# Shaping a minibinder against a FAS1-like dehydratase domain

The target is a FAS1-like dehydratase domain-containing protein from Bacteria candidate phyla.

Target sequence: MGFDISRVKVAWEGYETPLMPGRYPVEFDPIRRHCHMVDDQNPLFLEQGFCPPVMVDYFASRGAWPPGELDILGLIRKIPTPGDRLVNMNHEFEWFKAVKVGERLSVSHKVVSVDVKPTKLDPLSVWIKTETRIVDERGETVALRWNQILVHRTPEQVQAGFIRAEAAA

Starting binder: SLRVTIYYSDDEEEIKKLYEDEDDDEGVLVPDYFFKVGEVYIWIRVEVEEDDEEFQALTKDGFGNRVKYLATKFAEDIEDYINQ

Predicted starting complex, target first:
Amino acid sequence: MGFDISRVKVAWEGYETPLMPGRYPVEFDPIRRHCHMVDDQNPLFLEQGFCPPVMVDYFASRGAWPPGELDILGLIRKIPTPGDRLVNMNHEFEWFKAVKVGERLSVSHKVVSVDVKPTKLDPLSVWIKTETRIVDERGETVALRWNQILVHRTPEQVQAGFIRAEAAA
Amino acid sequence: SLRVTIYYSDDEEEIKKLYEDEDDDEGVLVPDYFFKVGEVYIWIRVEVEEDDEEFQALTKDGFGNRVKYLATKFAEDIEDYINQ
């Protein structure tokens, strides 16, 4: 009764969701509210319809939810892991093209790696790296986002030797 | 293109070394974000290619504030994990 990371790697490393369109195009009013929140008066956003780079992922993912849609957390929760406590450990972004109001963006998620790496809280901690790809209506990549997420068991689960049924060998 | 990398460490010397090792890129916006949230040290590197006038214009002013906010939230998440 253990956890077989090799089986999980075979099943999940390299898995990529379909490209999923955001429900709504890039819209001005969320941009205006964001700019006021961070005190950004840049006329490119407020007057010329450019999307702030940090909001590109928001619009690409907006409205994506069940049924039939996978967000990044929903994808990670399908990967069989001993525990189910998630911690966002880091991420990295790259943007290649500016985006404007009226554009409709699409997103896909890829499981880059799934690894067991012990932590002080759980010797069966699982580290999941993902890559999110955002494309415009031409199919050109606008941005990439990389995440590393830690999935671990609670202290009580560790003491009990618990392993979620989905992950049990 | 525009690239943002956020480094986290509980070891100040380790993260200073990462910062110094990354300092050779051209067209880099000056990283002004080397700070601490609880026990977590944070370094944020923002890179815009020197000939990318469009992304240079899009990252003026409020961009740094937004990235610092996101990094702080992740550092708090990491700190909560450490203190479980």

Every structure and every verdict on binding here comes from prediction, and none has been measured.

## The first strand and its neighbouring helices

Trial 1 is I6T, and predicted binding goes down. The binder's Ile6, in its first strand, only grazes the target's Asn90 and His91. Threonine settles against His91 and forms a backbone hydrogen bond with it, but the binder's Val4 loses the target's Phe93. That hydrophobic contact may be worth more than the gain.

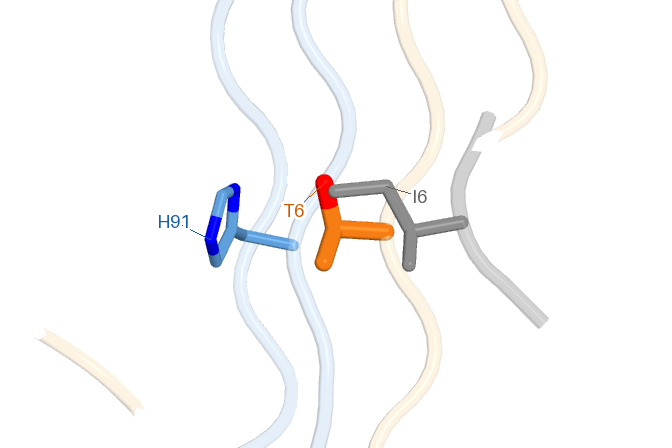
I6T beside the target's His91, with the old side chain in gray, the new one in orange and target residues in blue. Throughout, dashed lines are the polar contacts of just the one model drawn; the discussion ignores those that don't recur across predictions.

Trial 2, S1K, may make the binder less potent than the incumbent, still the starting design. At the binder's tip, Ser1 hydrogen-bonds to the target's Glu94. Lysine makes a salt bridge there instead and also reaches Phe96. The charges match, so the contacts leave this result unexplained.

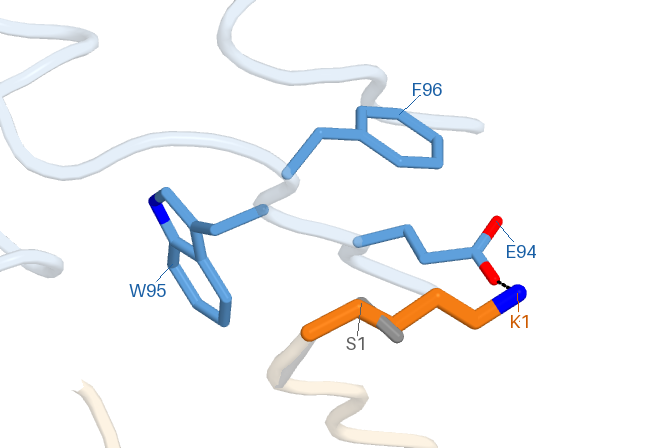
S1K with the target's Glu94, Trp95 and Phe96.

In trial 3, I6L+F55V+D77L is expected to lower affinity sharply. The complex cannot be modelled reliably, so we have only the old contacts. The binder's Ile6 and Asp77 hardly meet the target, whereas Phe55, in helix 2, lies against the target's Pro53, Trp95, Phe96 and Lys97. Shrinking that ring is a plausible cause, though it is not tested alone.

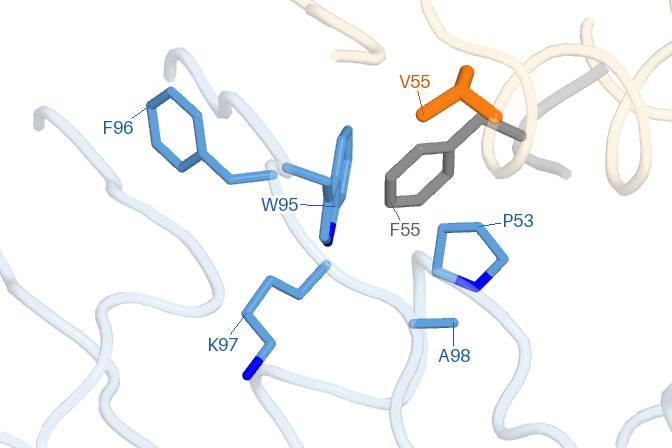
F55V among the target's Pro53, Trp95, Phe96, Lys97 and Ala98.

Trial 4 is Y81M, and predicted binding stays about level. Near the end of helix 3, the binder's Tyr81 touches the target's Val87, Leu121, Leu150 and His152. Methionine finds the target's Leu73 instead, while the binder's Tyr7 picks up Asn90. One greasy contact seems able to stand in for another, and we keep the incumbent.

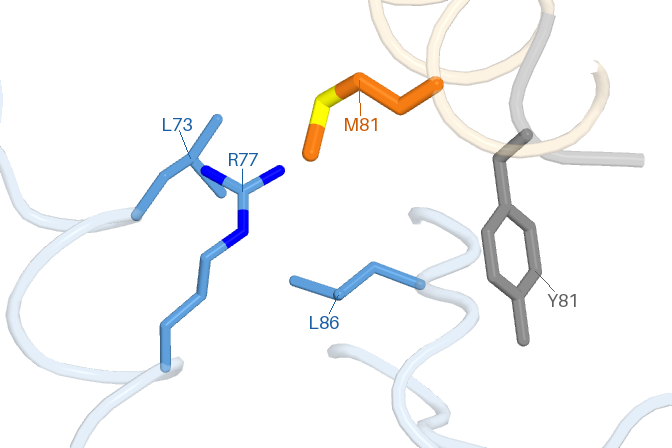
Y81M near the target's Leu73, Arg77 and Leu86, with the old binder laid onto the new pose.

Trial 5, L58Y, is predicted to weaken binding. The binder's Leu58, in helix 2, sits in a hydrophobic patch formed by the target's Leu44, Phe45, Phe50 and Pro53. Tyrosine reaches the same residues, but contacts fall away elsewhere: Val4 with the target's Phe93, Glu54 with Ala98, and Phe55 with Pro53. The larger ring may prop the binder away from the surface.

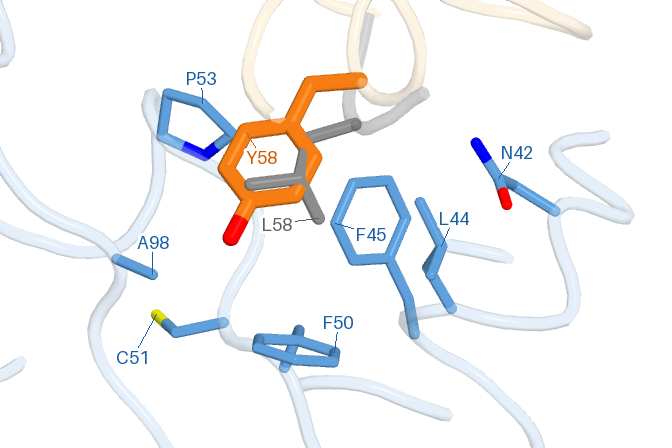
L58Y against the target's Leu44, Phe45, Phe50 and Pro53.

In trial 6, L2N+L58I+F74T is expected to cost a great deal of affinity. No dependable pose emerges. In the incumbent, Leu2 rests on the target's Pro53 and Trp95, Leu58 occupies the patch we just saw, and Phe74 covers the target's Asn88 and His91. Each hydrophobic side chain becomes polar or changes shape, and we cannot divide the blame.

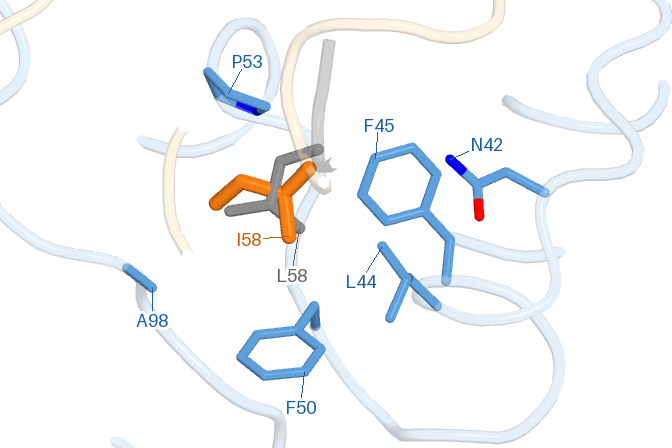
L58I beside the target's Leu44, Phe45, Phe50 and Pro53.

## Around the target's His91 and His34

Trial 7 is Y7E+Y8F+F74S, and predicted binding goes up. The binder's Tyr7 has no lasting contact, but glutamate there hydrogen-bonds to the target's Asn90. Phe8 keeps the target's Met89 and trades Asn90 for His91. In helix 3, Ser74 hydrogen-bonds to His91, where phenylalanine simply leaned against it.

The binder's Ile6 also gains His91, and its Phe63 gains Trp95. Perhaps removing a bulky ring lets the strand close in, though the credit belongs to the set. All three substitutions carry forward into the new incumbent.

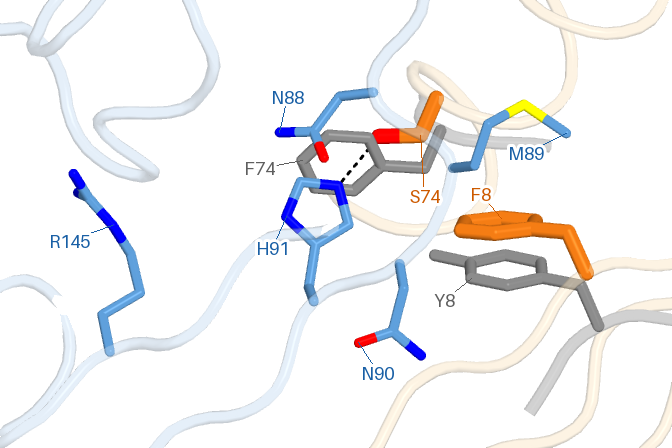
Y8F and F74S around the target's Asn88, Met89, Asn90 and His91.

Trial 8, F8Y+F63P+Y81F, may leave the binder far less potent than the incumbent. Back as tyrosine, position 8 loses the target's His91, and Glu7 loses its hydrogen bond to Asn90. Pro63 only brushes the target's Val54, where phenylalanine met both Val54 and Trp95. Phe81 keeps its neighbours but cannot hydrogen-bond to the target's Thr119 as tyrosine does. Proline could also distort helix 3, but no single cause is isolated.

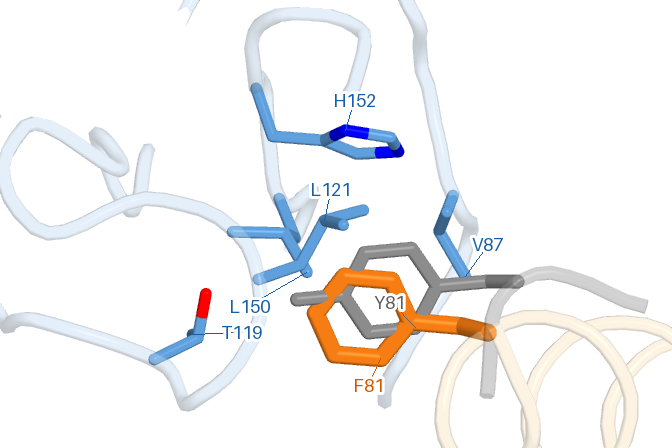
Y81F among the target's Val87, Thr119, Leu121, Leu150 and His152.

In trial 9, R66S is expected to raise affinity. The binder's Arg66, in helix 3, stretches across the target's His34, Val38 and Val54. Serine keeps Val54 and hydrogen-bonds to His34. Elsewhere, Phe8 gains a backbone hydrogen bond with the target's Met89, Glu7 nestles against Asn90, and Asp61 reaches Asp40.

Some contacts loosen, including Phe63 with the target's Trp95 and Tyr81 with Leu121. Still, a short polar side chain appears to seat the binder better than a long charged one. R66S joins the incumbent.

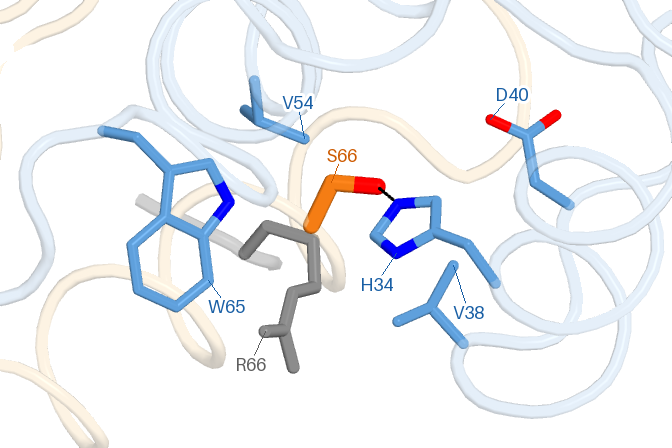
R66S with the target's His34, Val38, Asp40 and Val54.

## The paired strands and the face of helix 3

Trial 10 is T5I, and the predicted direction is downward. The binder's Thr5 only skims the target's strand from Asn90 to Glu92, while isoleucine presses against Glu92. Helix 3 gains contacts, but Arg3 loses its salt bridge to the target's Glu94, Glu7 eases off Asn90, and Phe8 loses its backbone bond with Met89. Laying a greasy group against an acid seems poor payment for looser strand pairing.

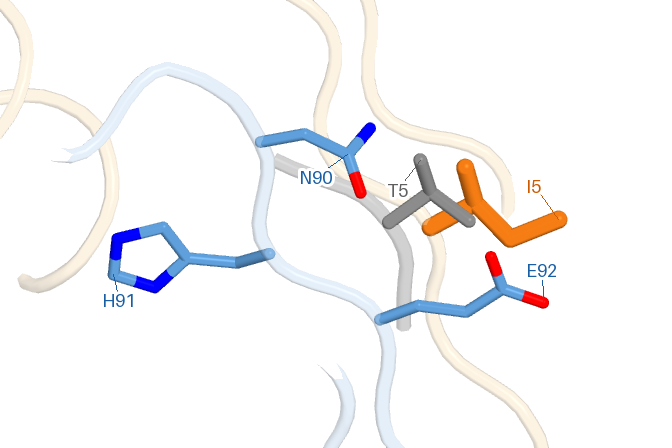
T5I opposite the target's Asn90, His91 and Glu92.

Trial 11, V4Q+I6V+F8L, is predicted to make the binder much weaker. The model finds no trustworthy placement. In the incumbent, these positions make backbone hydrogen bonds with the target's Phe93, His91 and Met89 respectively, and their side chains lie against the same strand. Making one polar and trimming the others probably undermines the whole row.

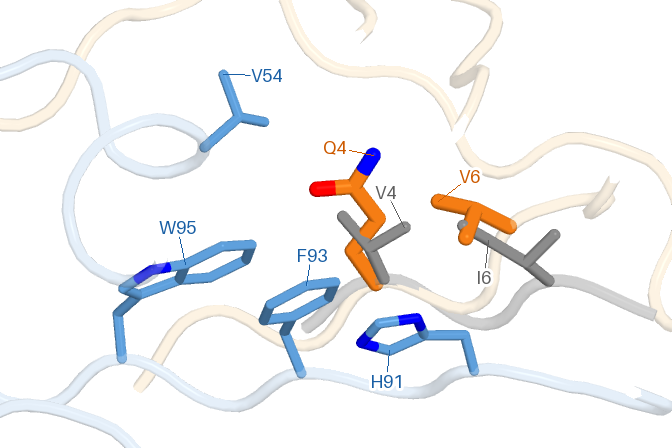
V4Q and I6V near the target's Val54, His91, Phe93 and Trp95.

In trial 12, S74T is expected to lower affinity. The binder's Ser74 hydrogen-bonds to the target's His91 and, through a backbone bond, to Asn88. Threonine touches both but keeps only the bond to His91. Ile78 and Tyr81 gain contacts, while Phe8 loses both His91 and its backbone bond with Met89. Even one extra methyl group may crowd this corner.

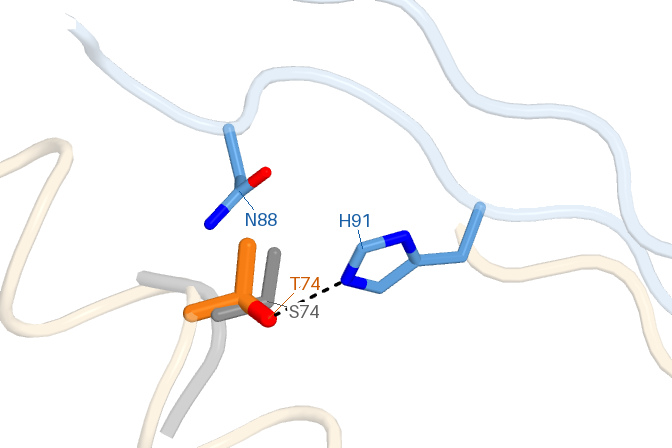
S74T beside the target's Asn88 and His91, with the old binder laid onto the new pose.

Trial 13 is R3E+F8Y+L58Y, and predicted binding falls steeply. There is no reliable complex to inspect. The binder's Arg3 normally forms salt bridges with the target's Glu92 and Glu94, so glutamate would probably be repelled. But Tyr58 has already fared worse alone, and Tyr8 alters the ring beside the target's His91, so charge need not be the whole story.

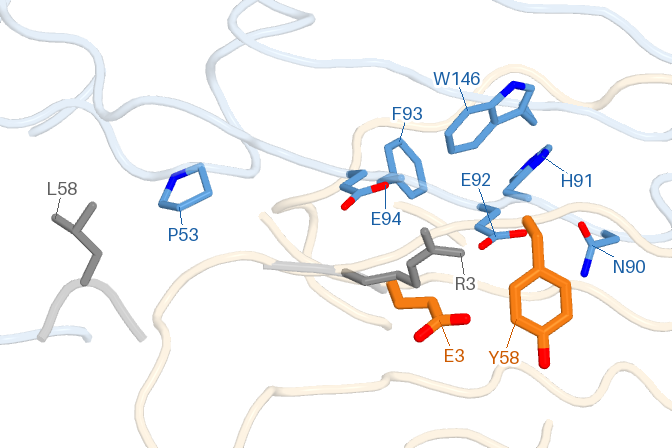
L58Y and R3E with target residues including Pro53, Glu92 and Glu94, the variant laid onto the earlier design's pose.

Trial 14, N65T, may render the binder less potent than the incumbent. In helix 3, Asn65 touches the target's Val38 and hydrogen-bonds to its backbone. Threonine keeps the touch without the bond, perhaps because it is too short. Despite some gains elsewhere, Phe8 again loses its backbone bond with the target's Met89, and Glu7 eases off Asn90.

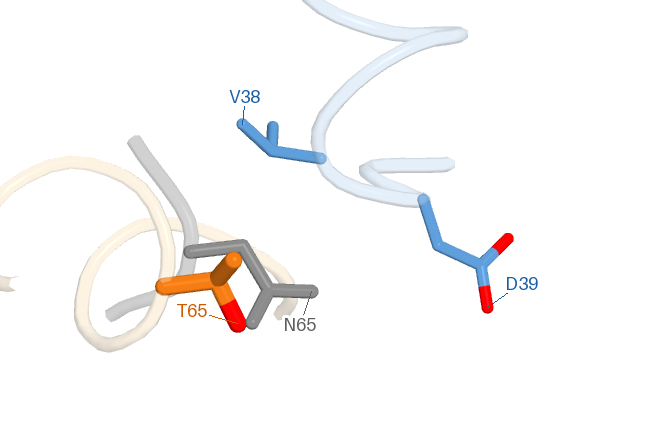
N65T next to the target's Val38 and Asp39.

## The target's Phe93, its loops and the contacts nearby

In trial 15, V4F+E54Y+A57V is expected to reduce affinity greatly. The binder's position becomes too uncertain to read. In the incumbent, Val4 fits against the target's Phe93 and Trp95, while in helix 2 Glu54 touches Ala98 and Ala57 makes a backbone hydrogen bond to Asn42. Every substitution adds bulk, so crowding is a reasonable guess.

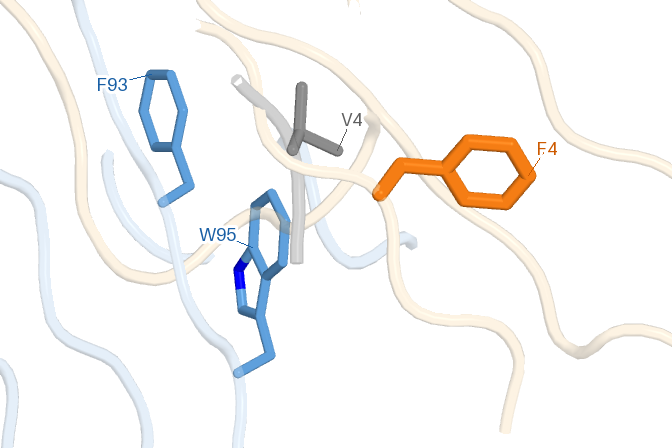
V4F by the target's Phe93 and Trp95, with the variant laid onto the earlier design's pose.

Trial 16 is E54Y+A57V+Y69R, and predicted binding drops a long way. Again we get no credible pose. The helix 2 changes recur, now with a charged arginine replacing the binder's Tyr69, which lies against the target's Met37. Two large losses cast suspicion on the shared pair, although the third substitution could be harmful each time.

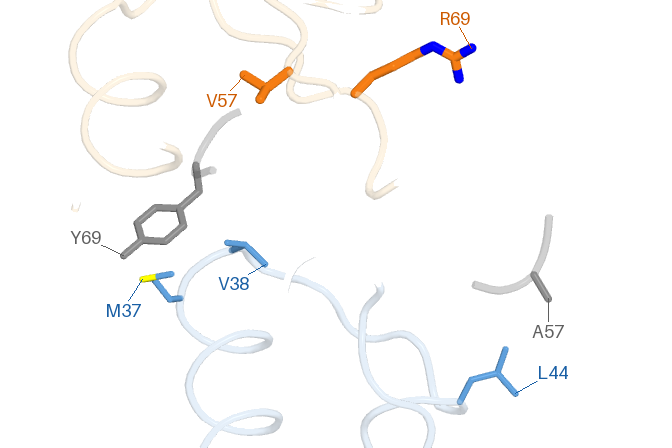
Y69R and A57V near the target's Met37, Val38 and Leu44, with the variant laid onto the earlier design's pose.

Trial 17, S74Q, is predicted to make a weaker binder than the incumbent. Glutamine touches the target's Asn88 and His91 and hydrogen-bonds to the backbone of Asn88, but it gives up serine's bond to His91. The binder's Thr5 gains Glu92. Taken with threonine, this suggests that position 74 needs to be very small as well as polar.

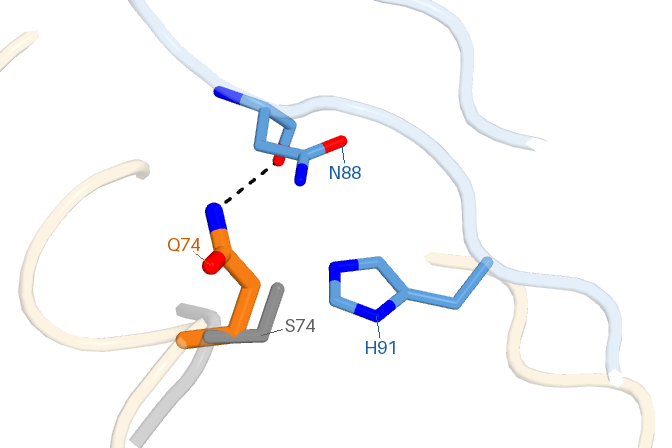
S74Q beside the target's Asn88 and His91, with the old binder laid onto the new pose.

In trial 18, V4Y+F8K+Y69D is expected to lower affinity substantially. Tyr4 keeps valine's contacts and adds a hydrogen bond to the target's His91, while the binder's Ser74 loses its own bond to that histidine. Lys8 hydrogen-bonds to the backbone of the target's Met89 but lacks phenylalanine's packing, and Asp69 lets go of Met37. Replacing aromatic rings with charges plausibly hurts, though these changes are not separated.

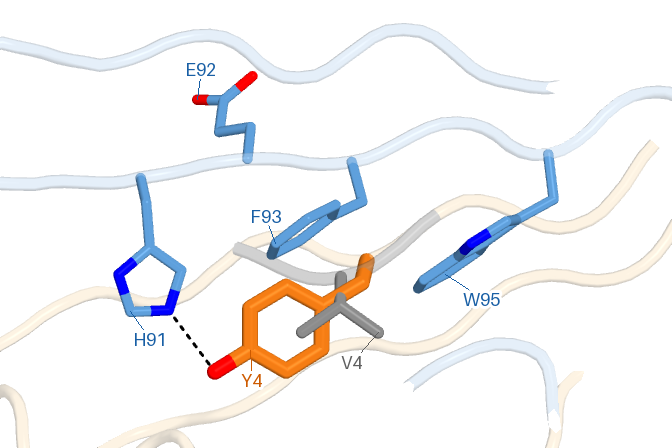
V4Y with the target's His91, Glu92, Phe93 and Trp95.

## What the target asks of a binder

The best design overall comes from trial 9 and carries Y7E+Y8F+R66S+F74S. It is predicted to bind far better than the starting design, with a confidently modelled interface.

Final binder: SLRVTIEFSDDEEEIKKLYEDEDDDEGVLVPDYFFKVGEVYIWIRVEVEEDDEEFQALTKDGFGNSVKYLATKSAEDIEDYINQ

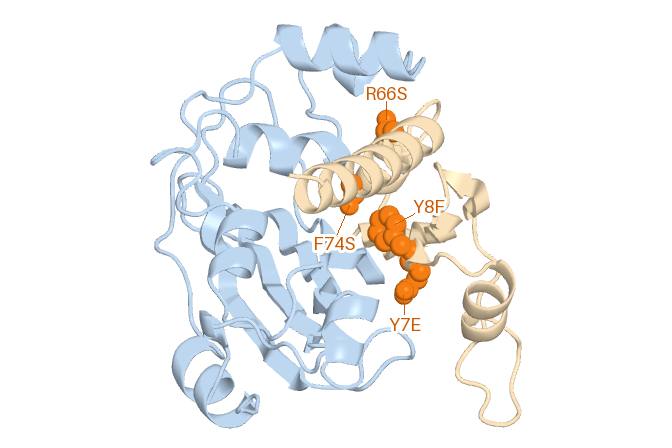
The final complex, with the target in pale blue, the binder in pale orange and the side chains that differ from the start as orange spheres.

The predictions favor a binder strand paired along the target's Met89 to Trp95. The binder's Leu2, Val4, Ile6 and Phe8 supply backbone hydrogen bonds and hydrophobic side chains. Between them, Arg3 answers the target's Glu92 and Glu94, and Glu7 hydrogen-bonds to Asn90. The support for Glu7 and Phe8 comes from a combined change.

In helix 2, the predictions favor keeping Phe55 against the target's Pro53 and Trp95, and leucine at 58 in the patch around Leu44, Phe45 and Phe50. In helix 3, they favor small hydrogen-bonding side chains facing the target's histidines: Ser66 for His34 and Ser74 for His91. Asn65 holds the backbone of the target's Val38, while Phe63 and Tyr69 cover Val54 and Met37. Position 81 appears more forgiving, accepting tyrosine or methionine.

The predictions discourage extra bulk at binder positions 58, 66 and 74, along with lysine at 1, isoleucine at 5, and threonine at 6 or 65. Proline in helix 3, an acid at 3 and charges in place of the interface rings also look risky, though each is seen only in combination. Above all, a new contact is no guarantee of better predicted binding, especially when the strand pairing loosens to make it.